# Editing a nanobody against HigA

The surface this nanobody covers on HigA, a killer suppression protein from Pseudomonas, centers on strands that mix nonpolar and charged side chains. Beside them lie a partly hydrophobic helical patch and a loop with neighboring prolines.

Target sequence: MSLDISYSDKKLRNICEKESVAKRHFPLAVVRTLHRRIDDICAADDLFDLPVTLDFLSRIPPGSFSIALSEGYSALFCAVDQKMPTDVHGNVNWQMVRRIKLVEISRDA

Starting nanobody: DVQLVESGGGLVQPGGSLRLSCAASESDFFIYAMAWYRQGPGEQRELVAVILSKDIINYADSVKGRFTISRDNAKNMVYLLMSNLRPEDTAVYYCNRLRGGPWGQGTQVTVSS

Predicted starting complex, target first:
Amino acid sequence: MSLDISYSDKKLRNICEKESVAKRHFPLAVVRTLHRRIDDICAADDLFDLPVTLDFLSRIPPGSFSIALSEGYSALFCAVDQKMPTDVHGNVNWQMVRRIKLVEISRDA
Amino acid sequence: DVQLVESGGGLVQPGGSLRLSCAASESDFFIYAMAWYRQGPGEQRELVAVILSKDIINYADSVKGRFTISRDNAKNMVYLLMSNLRPEDTAVYYCNRLRGGPWGQGTQVTVSS
């Protein structure tokens, strides 16, 4: 059982899959970190297998988190499991999330 | 930073409709999660609608069922279709990245009989 990643836009998928495309949009260090994080996700069984700290965002619509990249950039994801796993308080049970979608890559404001 | 220009506001009677537009200057618009916010008289700016992707959309409870957010990444546009407007929807409406950034001038929506 592994994480499944999808993308909000075809162009965003191309950025995550092709270094030559990504370099047109971001500094090289950010591109390399991004691609390492995508590889980590593809190899992981769940979000807590990732070798980085996740920033879970309670004010953004339920099921969102970010992963820091280099140079102040971050990648924003949301959970897209068909049946959202929740705990007894109705909060997302992140340990059970299996499907995520990348929705933004930007420098933190 | 992305520059954003809101338009489409106006004066409308209760029950009426308006379509707000948000034009972005940056060609990489597709990399941003986008949102509409509003600020009523003497109030803090509040989140109205969020579009993370074409099929991942969230609304404030006060506007759910009446407002529709959409985006056209090819044209660098975000839209807010407002239907069945109420006096409490009166506000300056702003678009921005969900994660924040510089605010535009906004567009005034006034719902009054």

Every structure and outcome here is computed, with nothing measured in a lab. Each mutant is made from the parent, the best design so far. Numbering is sequential along each chain rather than by an antibody scheme, and residues are the nanobody's unless assigned to the target.

## Leu52Gly

True or false: Leu52Gly would boost affinity?

Prediction: False; modelled affinity falls sharply. Leu52, in CDR2, rests against target Cys78 and Val103. Glycine removes that nonpolar side chain, probably leaving a gap, and the mutant cannot be placed reliably.

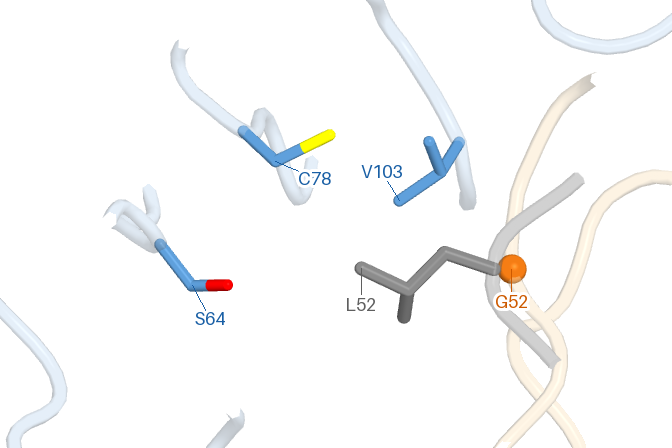
Leu52Gly overlaid on the parent's pose, with the old side chain gray, the new residue orange and target Ser64, Cys78 and Val103 blue. These views use one predicted model apiece and draw its polar contacts as dashes; the text follows the consensus of the predictions, so the two can differ.

## Arg97Met

Does Arg97Met improve binding, or is it a liability?

Prediction: It's a major liability. Arg97, in CDR3, hydrogen-bonds to the backbone of target Arg107. Methionine's side chain cannot donate that bond, which may explain why the pose becomes uncertain.

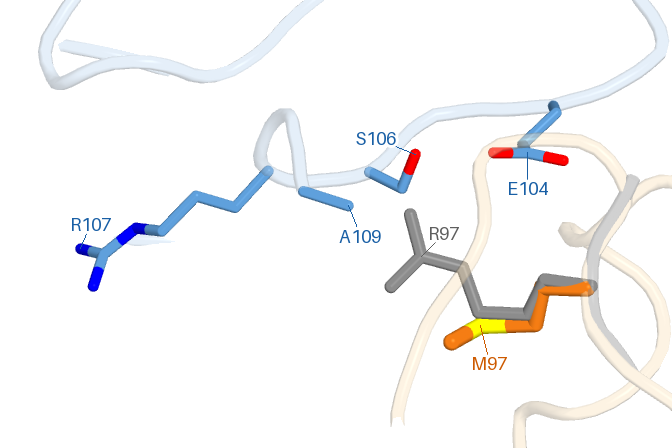
Arg97Met overlaid on the parent's pose, near target Ser106 and Arg107.

## Leu52Arg and Asp55Arg

Do Leu52Arg and Asp55Arg leave binding intact?

Prediction: No, they severely impair it, and no dependable pose emerges. Asp55 only grazes target Lys101. Arginine there might repel the lysine, while Arg52 would bring charge into a nonpolar contact.

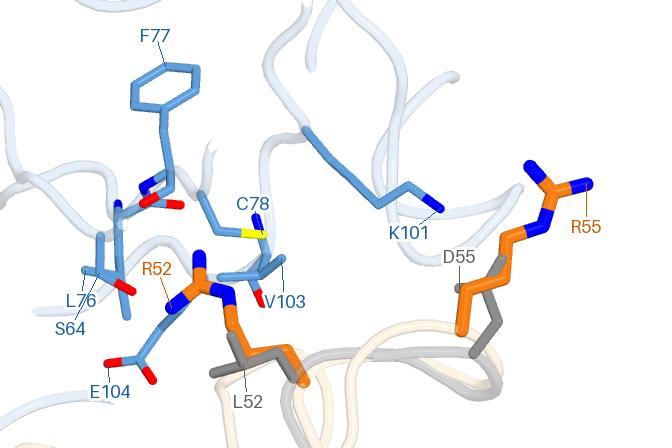
Leu52Arg and Asp55Arg overlaid on the parent's pose, near target Cys78, Lys101 and Val103.

## Val50Ile and Leu52Phe

True or false: Val50Ile with Leu52Phe would raise affinity?

Prediction: False; expected affinity goes down. Val50 touches target Pro61, and Leu52 meets the strands. Both replacements are hydrophobic but larger, so crowding could underlie the uncertain placement.

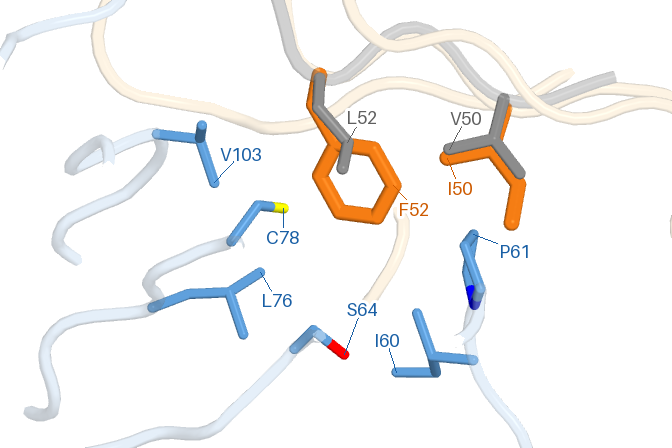
Val50Ile and Leu52Phe near target Pro61, Cys78 and Val103.

## Ala33Trp

Is Ala33Trp an improvement or a liability?

Prediction: A serious liability, with no trustworthy pose. Ala33, in CDR1, sits against target Glu104 and hydrogen-bonds to it through the backbone. Tryptophan is probably too bulky for so close an approach.

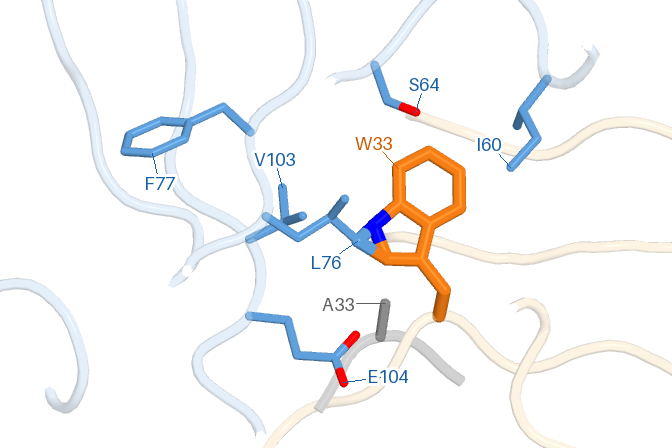
Ala33Trp near target Leu76, Val103 and Glu104.

## Ile31Phe

Does Ile31Phe leave binding intact?

Prediction: Yes, essentially untouched. Like isoleucine, phenylalanine contacts target Phe26 and pairs backbones with target Ile105. It also reaches target Leu12, Ile15 and His25, but Asp28 stops resting against that histidine. The extra contacts bring no net gain, so the parent stays.

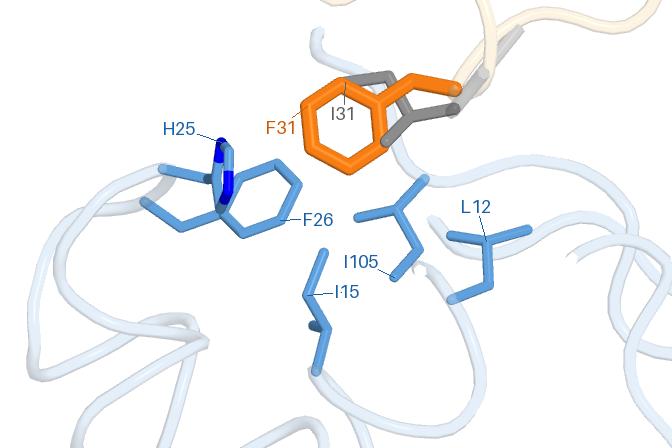
Ile31Phe near target Leu12, Ile15, His25 and Phe26.

## Ile31Tyr, Val50Tyr and Ser53His

True or false: Ile31Tyr, Val50Tyr and Ser53His would strengthen binding?

Prediction: False; computed affinity plunges. The original residues touch target Phe26, Pro61 and Ser8, respectively. Adding rings at all three may overcrowd the interface, though the pose is too uncertain to tell.

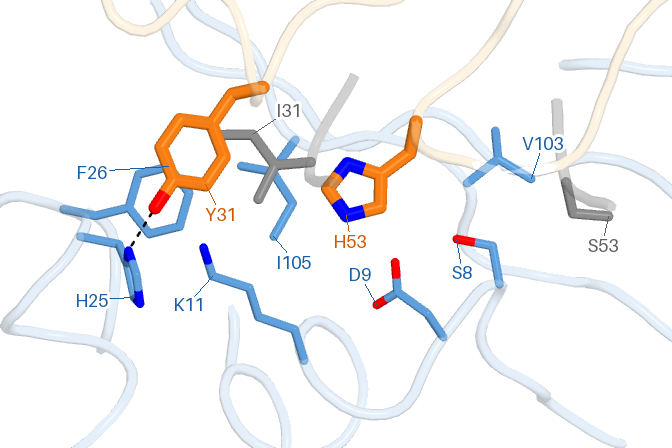
Ile31Tyr and Ser53His near target Ser8 and Phe26.

## Leu52Ile, Ser53Asp and Arg99Gly

Do Leu52Ile, Ser53Asp and Arg99Gly help binding or hurt it?

Prediction: They hurt it badly, leaving the placement unresolved. Arg99 hydrogen-bonds to target Ser74 and forms a salt bridge with target Asp108. Glycine has no side chain for either, although the CDR2 edits may also contribute.

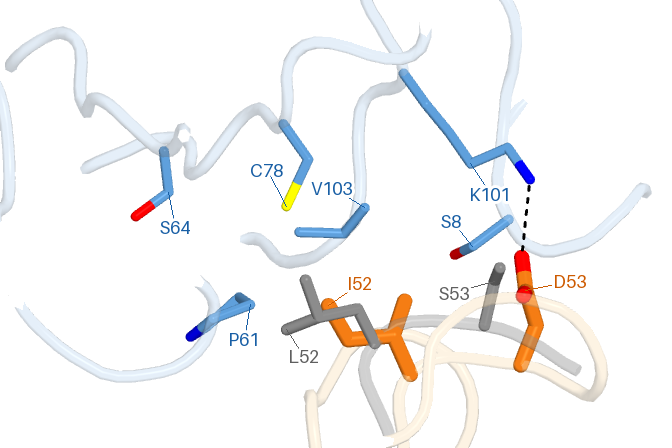
Leu52Ile and Ser53Asp near target Ser8, Cys78 and Val103.

## Ile31Phe, Tyr32Asn and Leu52Ile

Does binding withstand Ile31Phe, Tyr32Asn and Leu52Ile?

Prediction: No, it suffers greatly, and the pose is unreliable. Ile31Phe alone is neutral, so suspicion falls on losing Tyr32's ring against target Glu104 and Ser106, or on the altered branching at position 52.

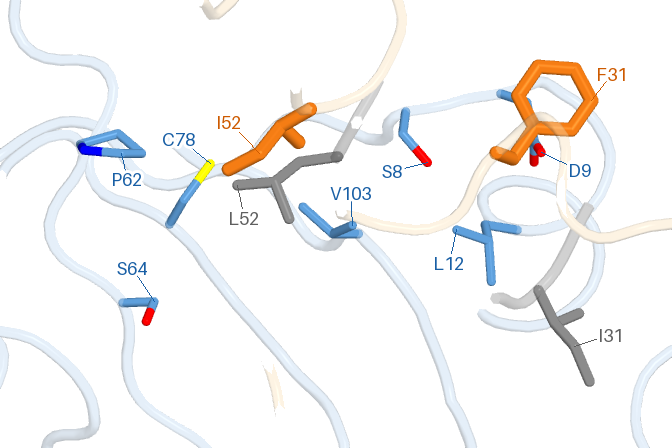
Ile31Phe and Leu52Ile near target Leu12, Cys78 and Val103.

## Ile56Val

True or false: Ile56Val would boost affinity?

Prediction: True, modelled affinity goes up. Valine, one carbon smaller, keeps isoleucine's contacts with target Cys78 and Lys101, while Asp28 loses its packing against target His25. These contacts don't explain the gain. This mutant becomes the parent.

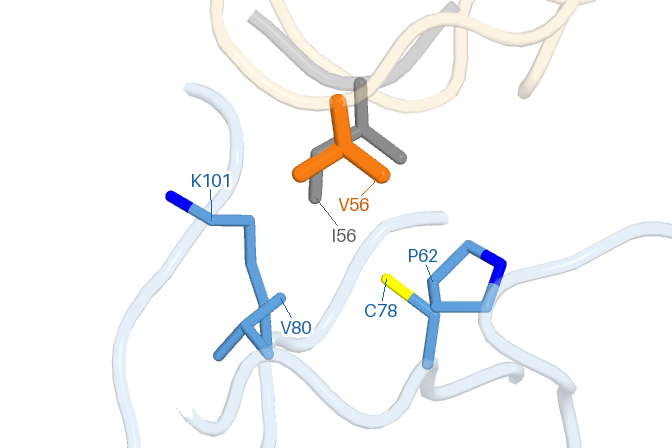
Ile56Val near target Cys78, Val80 and Lys101.

## Leu52Ile and Arg97Tyr

Do Leu52Ile and Arg97Tyr improve binding, or are they a liability?

Prediction: Together they're a heavy liability, with no convincing pose. In this parent, Arg97 only brushes target Ser106 and Arg107. Tyrosine may fit poorly there, or isoleucine may not match leucine's fit against the strands.

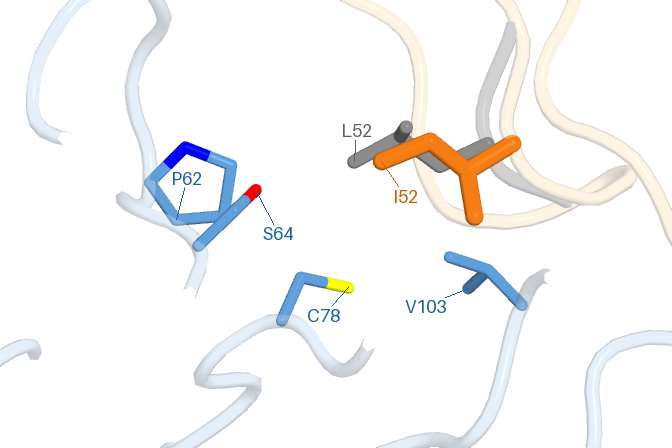
Leu52Ile overlaid on the parent's pose, near target Cys78 and Val103.

## Asp28Asn, Ala33Val and Lys54Pro

Do Asp28Asn, Ala33Val and Lys54Pro leave binding intact?

Prediction: Yes, and they improve it. Asn28 keeps the hydrogen bond to target His25. Val33 retains the backbone bond to target Glu104 and adds nonpolar contact with target Val103. Pro54 skims target Ser8, whereas lysine has no steady partner.

Elsewhere, Asp55 gains a salt bridge with target Lys101, and Leu52 loses touch with target Cys78. No single edit can claim the credit, and all three carry forward.

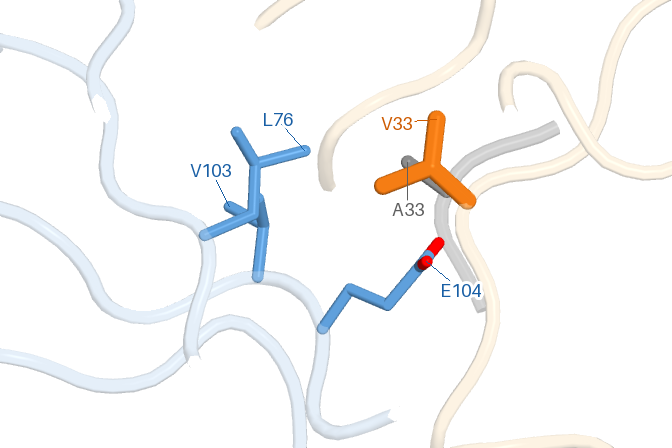
Ala33Val near target Leu76, Val103 and Glu104.

## Tyr32Asp

True or false: Tyr32Asp would raise affinity?

Prediction: False; expected affinity drops steeply, and the placement becomes doubtful. Tyr32 leans on target Ser106. Aspartate gives up that broad ring and may be repelled by nearby target Glu104.

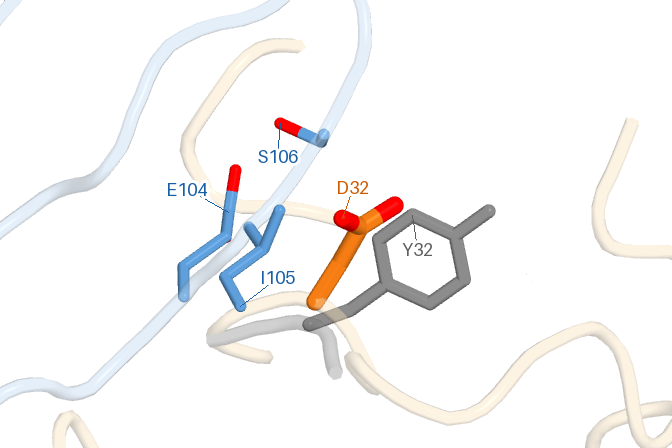
Tyr32Asp overlaid on the parent's pose, near target Glu104 and Ser106.

## Phe30Asp, Ile31Leu and Arg99Asp

Are Phe30Asp, Ile31Leu and Arg99Asp an asset or a liability?

Prediction: A large liability, without a credible pose. Phe30 nestles among target Asp9, Lys11, Leu12, Ile15 and His25, with Ile31 against target Leu12 and Phe26. Asp30 would sacrifice hydrophobic contact, and Asp99 would face a like charge in target Asp108. Either could explain the loss.

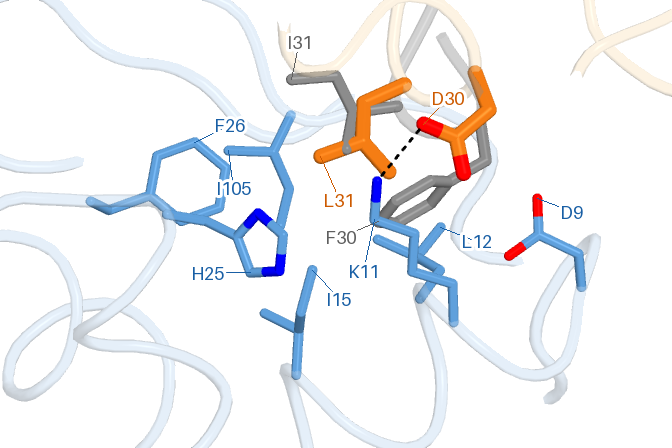
Phe30Asp and Ile31Leu near target Leu12, Ile15 and Phe26.

## Ile31Leu and Asn58Tyr

Do Ile31Leu and Asn58Tyr preserve binding?

Prediction: Yes, and they strengthen it. Leu31 keeps target Phe26 and the backbone bond to target Ile105, but gives up target Leu12. Where Asn58 touches only target Pro61, tyrosine spreads across target Ile60, Pro61 and Pro62. Leu47 also replaces Leu98 against target Ile60. Both edits join the parent.

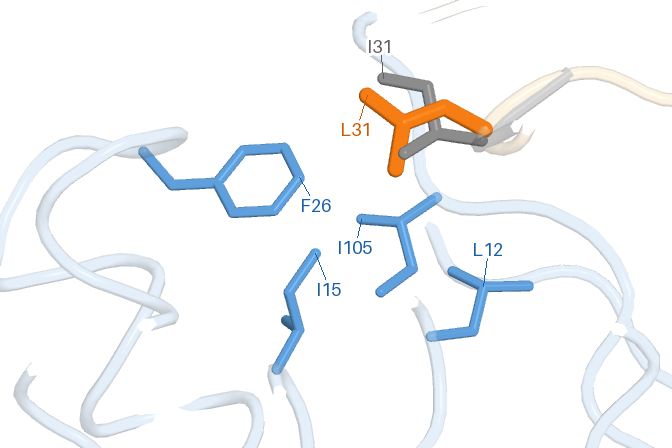
Ile31Leu near target Leu12, Phe26 and Ile105.

## Tyr32Asp, Val56Gly and Arg99Tyr

True or false: Tyr32Asp, Val56Gly and Arg99Tyr would boost affinity?

Prediction: False; computed affinity falls far, and no clear pose remains. Tyr32Asp is already damaging alone. Glycine would also forfeit Val56's contacts with target Cys78 and Lys101, and tyrosine cannot reproduce Arg99's salt bridge.

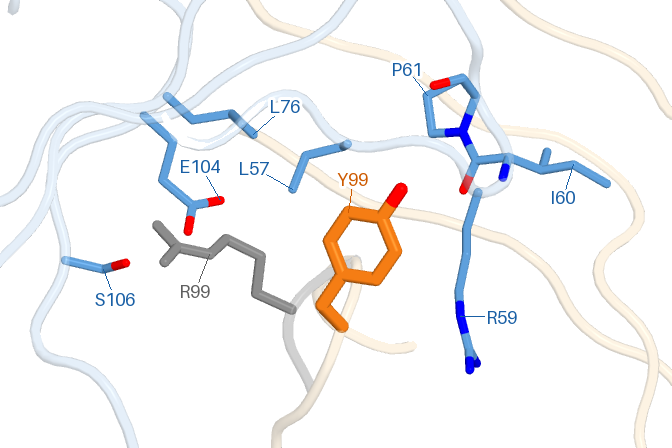
Arg99Tyr overlaid on the parent's pose, near target Ile60, Leu76 and Glu104.

## Leu31Ile and Val56Ile

Do Leu31Ile and Val56Ile improve binding or weaken it?

Prediction: They weaken it. Ile31 regains target Leu12, while Ile56 keeps target Lys101 but loses target Cys78. The chemistry hardly changes, suggesting that shape matters, though the two effects cannot be separated.

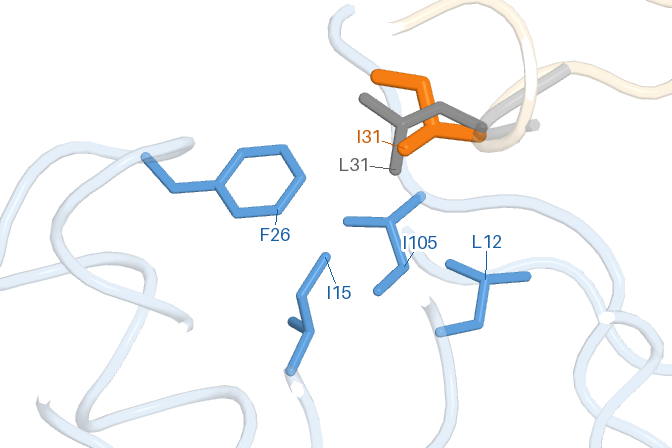
Leu31Ile near target Leu12, Phe26 and Ile105.

## Tyr58Asn

Does Tyr58Asn leave binding intact?

Prediction: Yes, essentially unchanged. Asparagine keeps target Pro61 while releasing target Ile60 and Pro62. The ring's wider reach thus seems dispensable, pointing to Ile31Leu as the main source of their earlier joint gain. The parent keeps Tyr58.

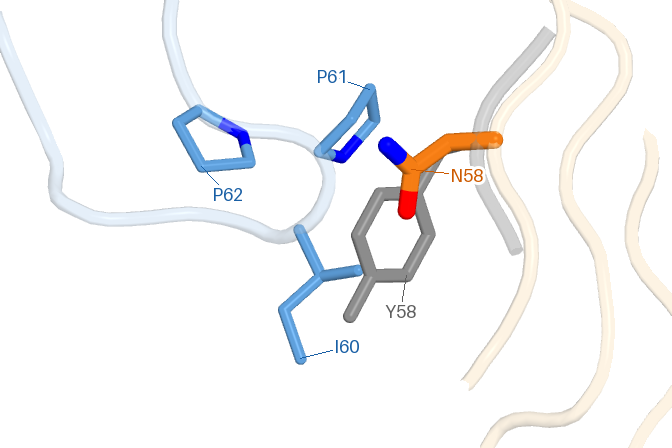
Tyr58Asn near target Ile60, Pro61 and Pro62.

## The resulting nanobody

The best design carries Asp28Asn, Ile31Leu, Ala33Val, Lys54Pro, Ile56Val and Asn58Tyr. It is predicted to bind far better than the start, with a confidently modelled interface.

Final sequence: DVQLVESGGGLVQPGGSLRLSCAASESNFFLYVMAWYRQGPGEQRELVAVILSPDVIYYADSVKGRFTISRDNAKNMVYLLMSNLRPEDTAVYYCNRLRGGPWGQGTQVTVSS

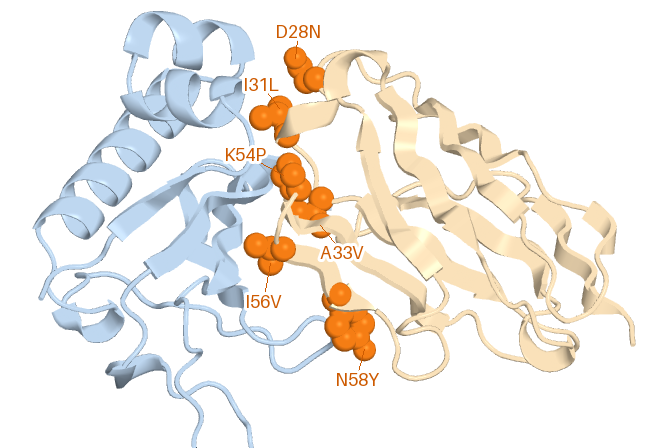
The final complex, with HigA pale blue, the nanobody pale orange and side chains that differ from the start as orange spheres.

## What HigA wants from a binder

In CDR1, the predictions favor hydrophobic Phe30 and Leu31 against the helical patch, Tyr32's ring on target Ser106, and a compact residue such as valine at 33. Backbone hydrogen bonds tie this stretch to target Glu104 and Ile105.

In CDR2, they favor modest nonpolar side chains: Val50 on the proline loop, with Leu52 and Val56 around target Cys78. Position 58 accepts tyrosine or asparagine. Opposite charges complete the interface, pairing Asp55 with target Lys101 and CDR3's Arg99 with target Asp108.

The predictions disfavor glycine at 52, tryptophan at 33, aspartate at 32 and methionine at 97. Every mutant replacing Leu52, Phe30 or Arg99 fares worse, although the latter two change only alongside other edits. Overall, they favor small adjustments of shape that preserve the nonpolar contacts and charge pairs.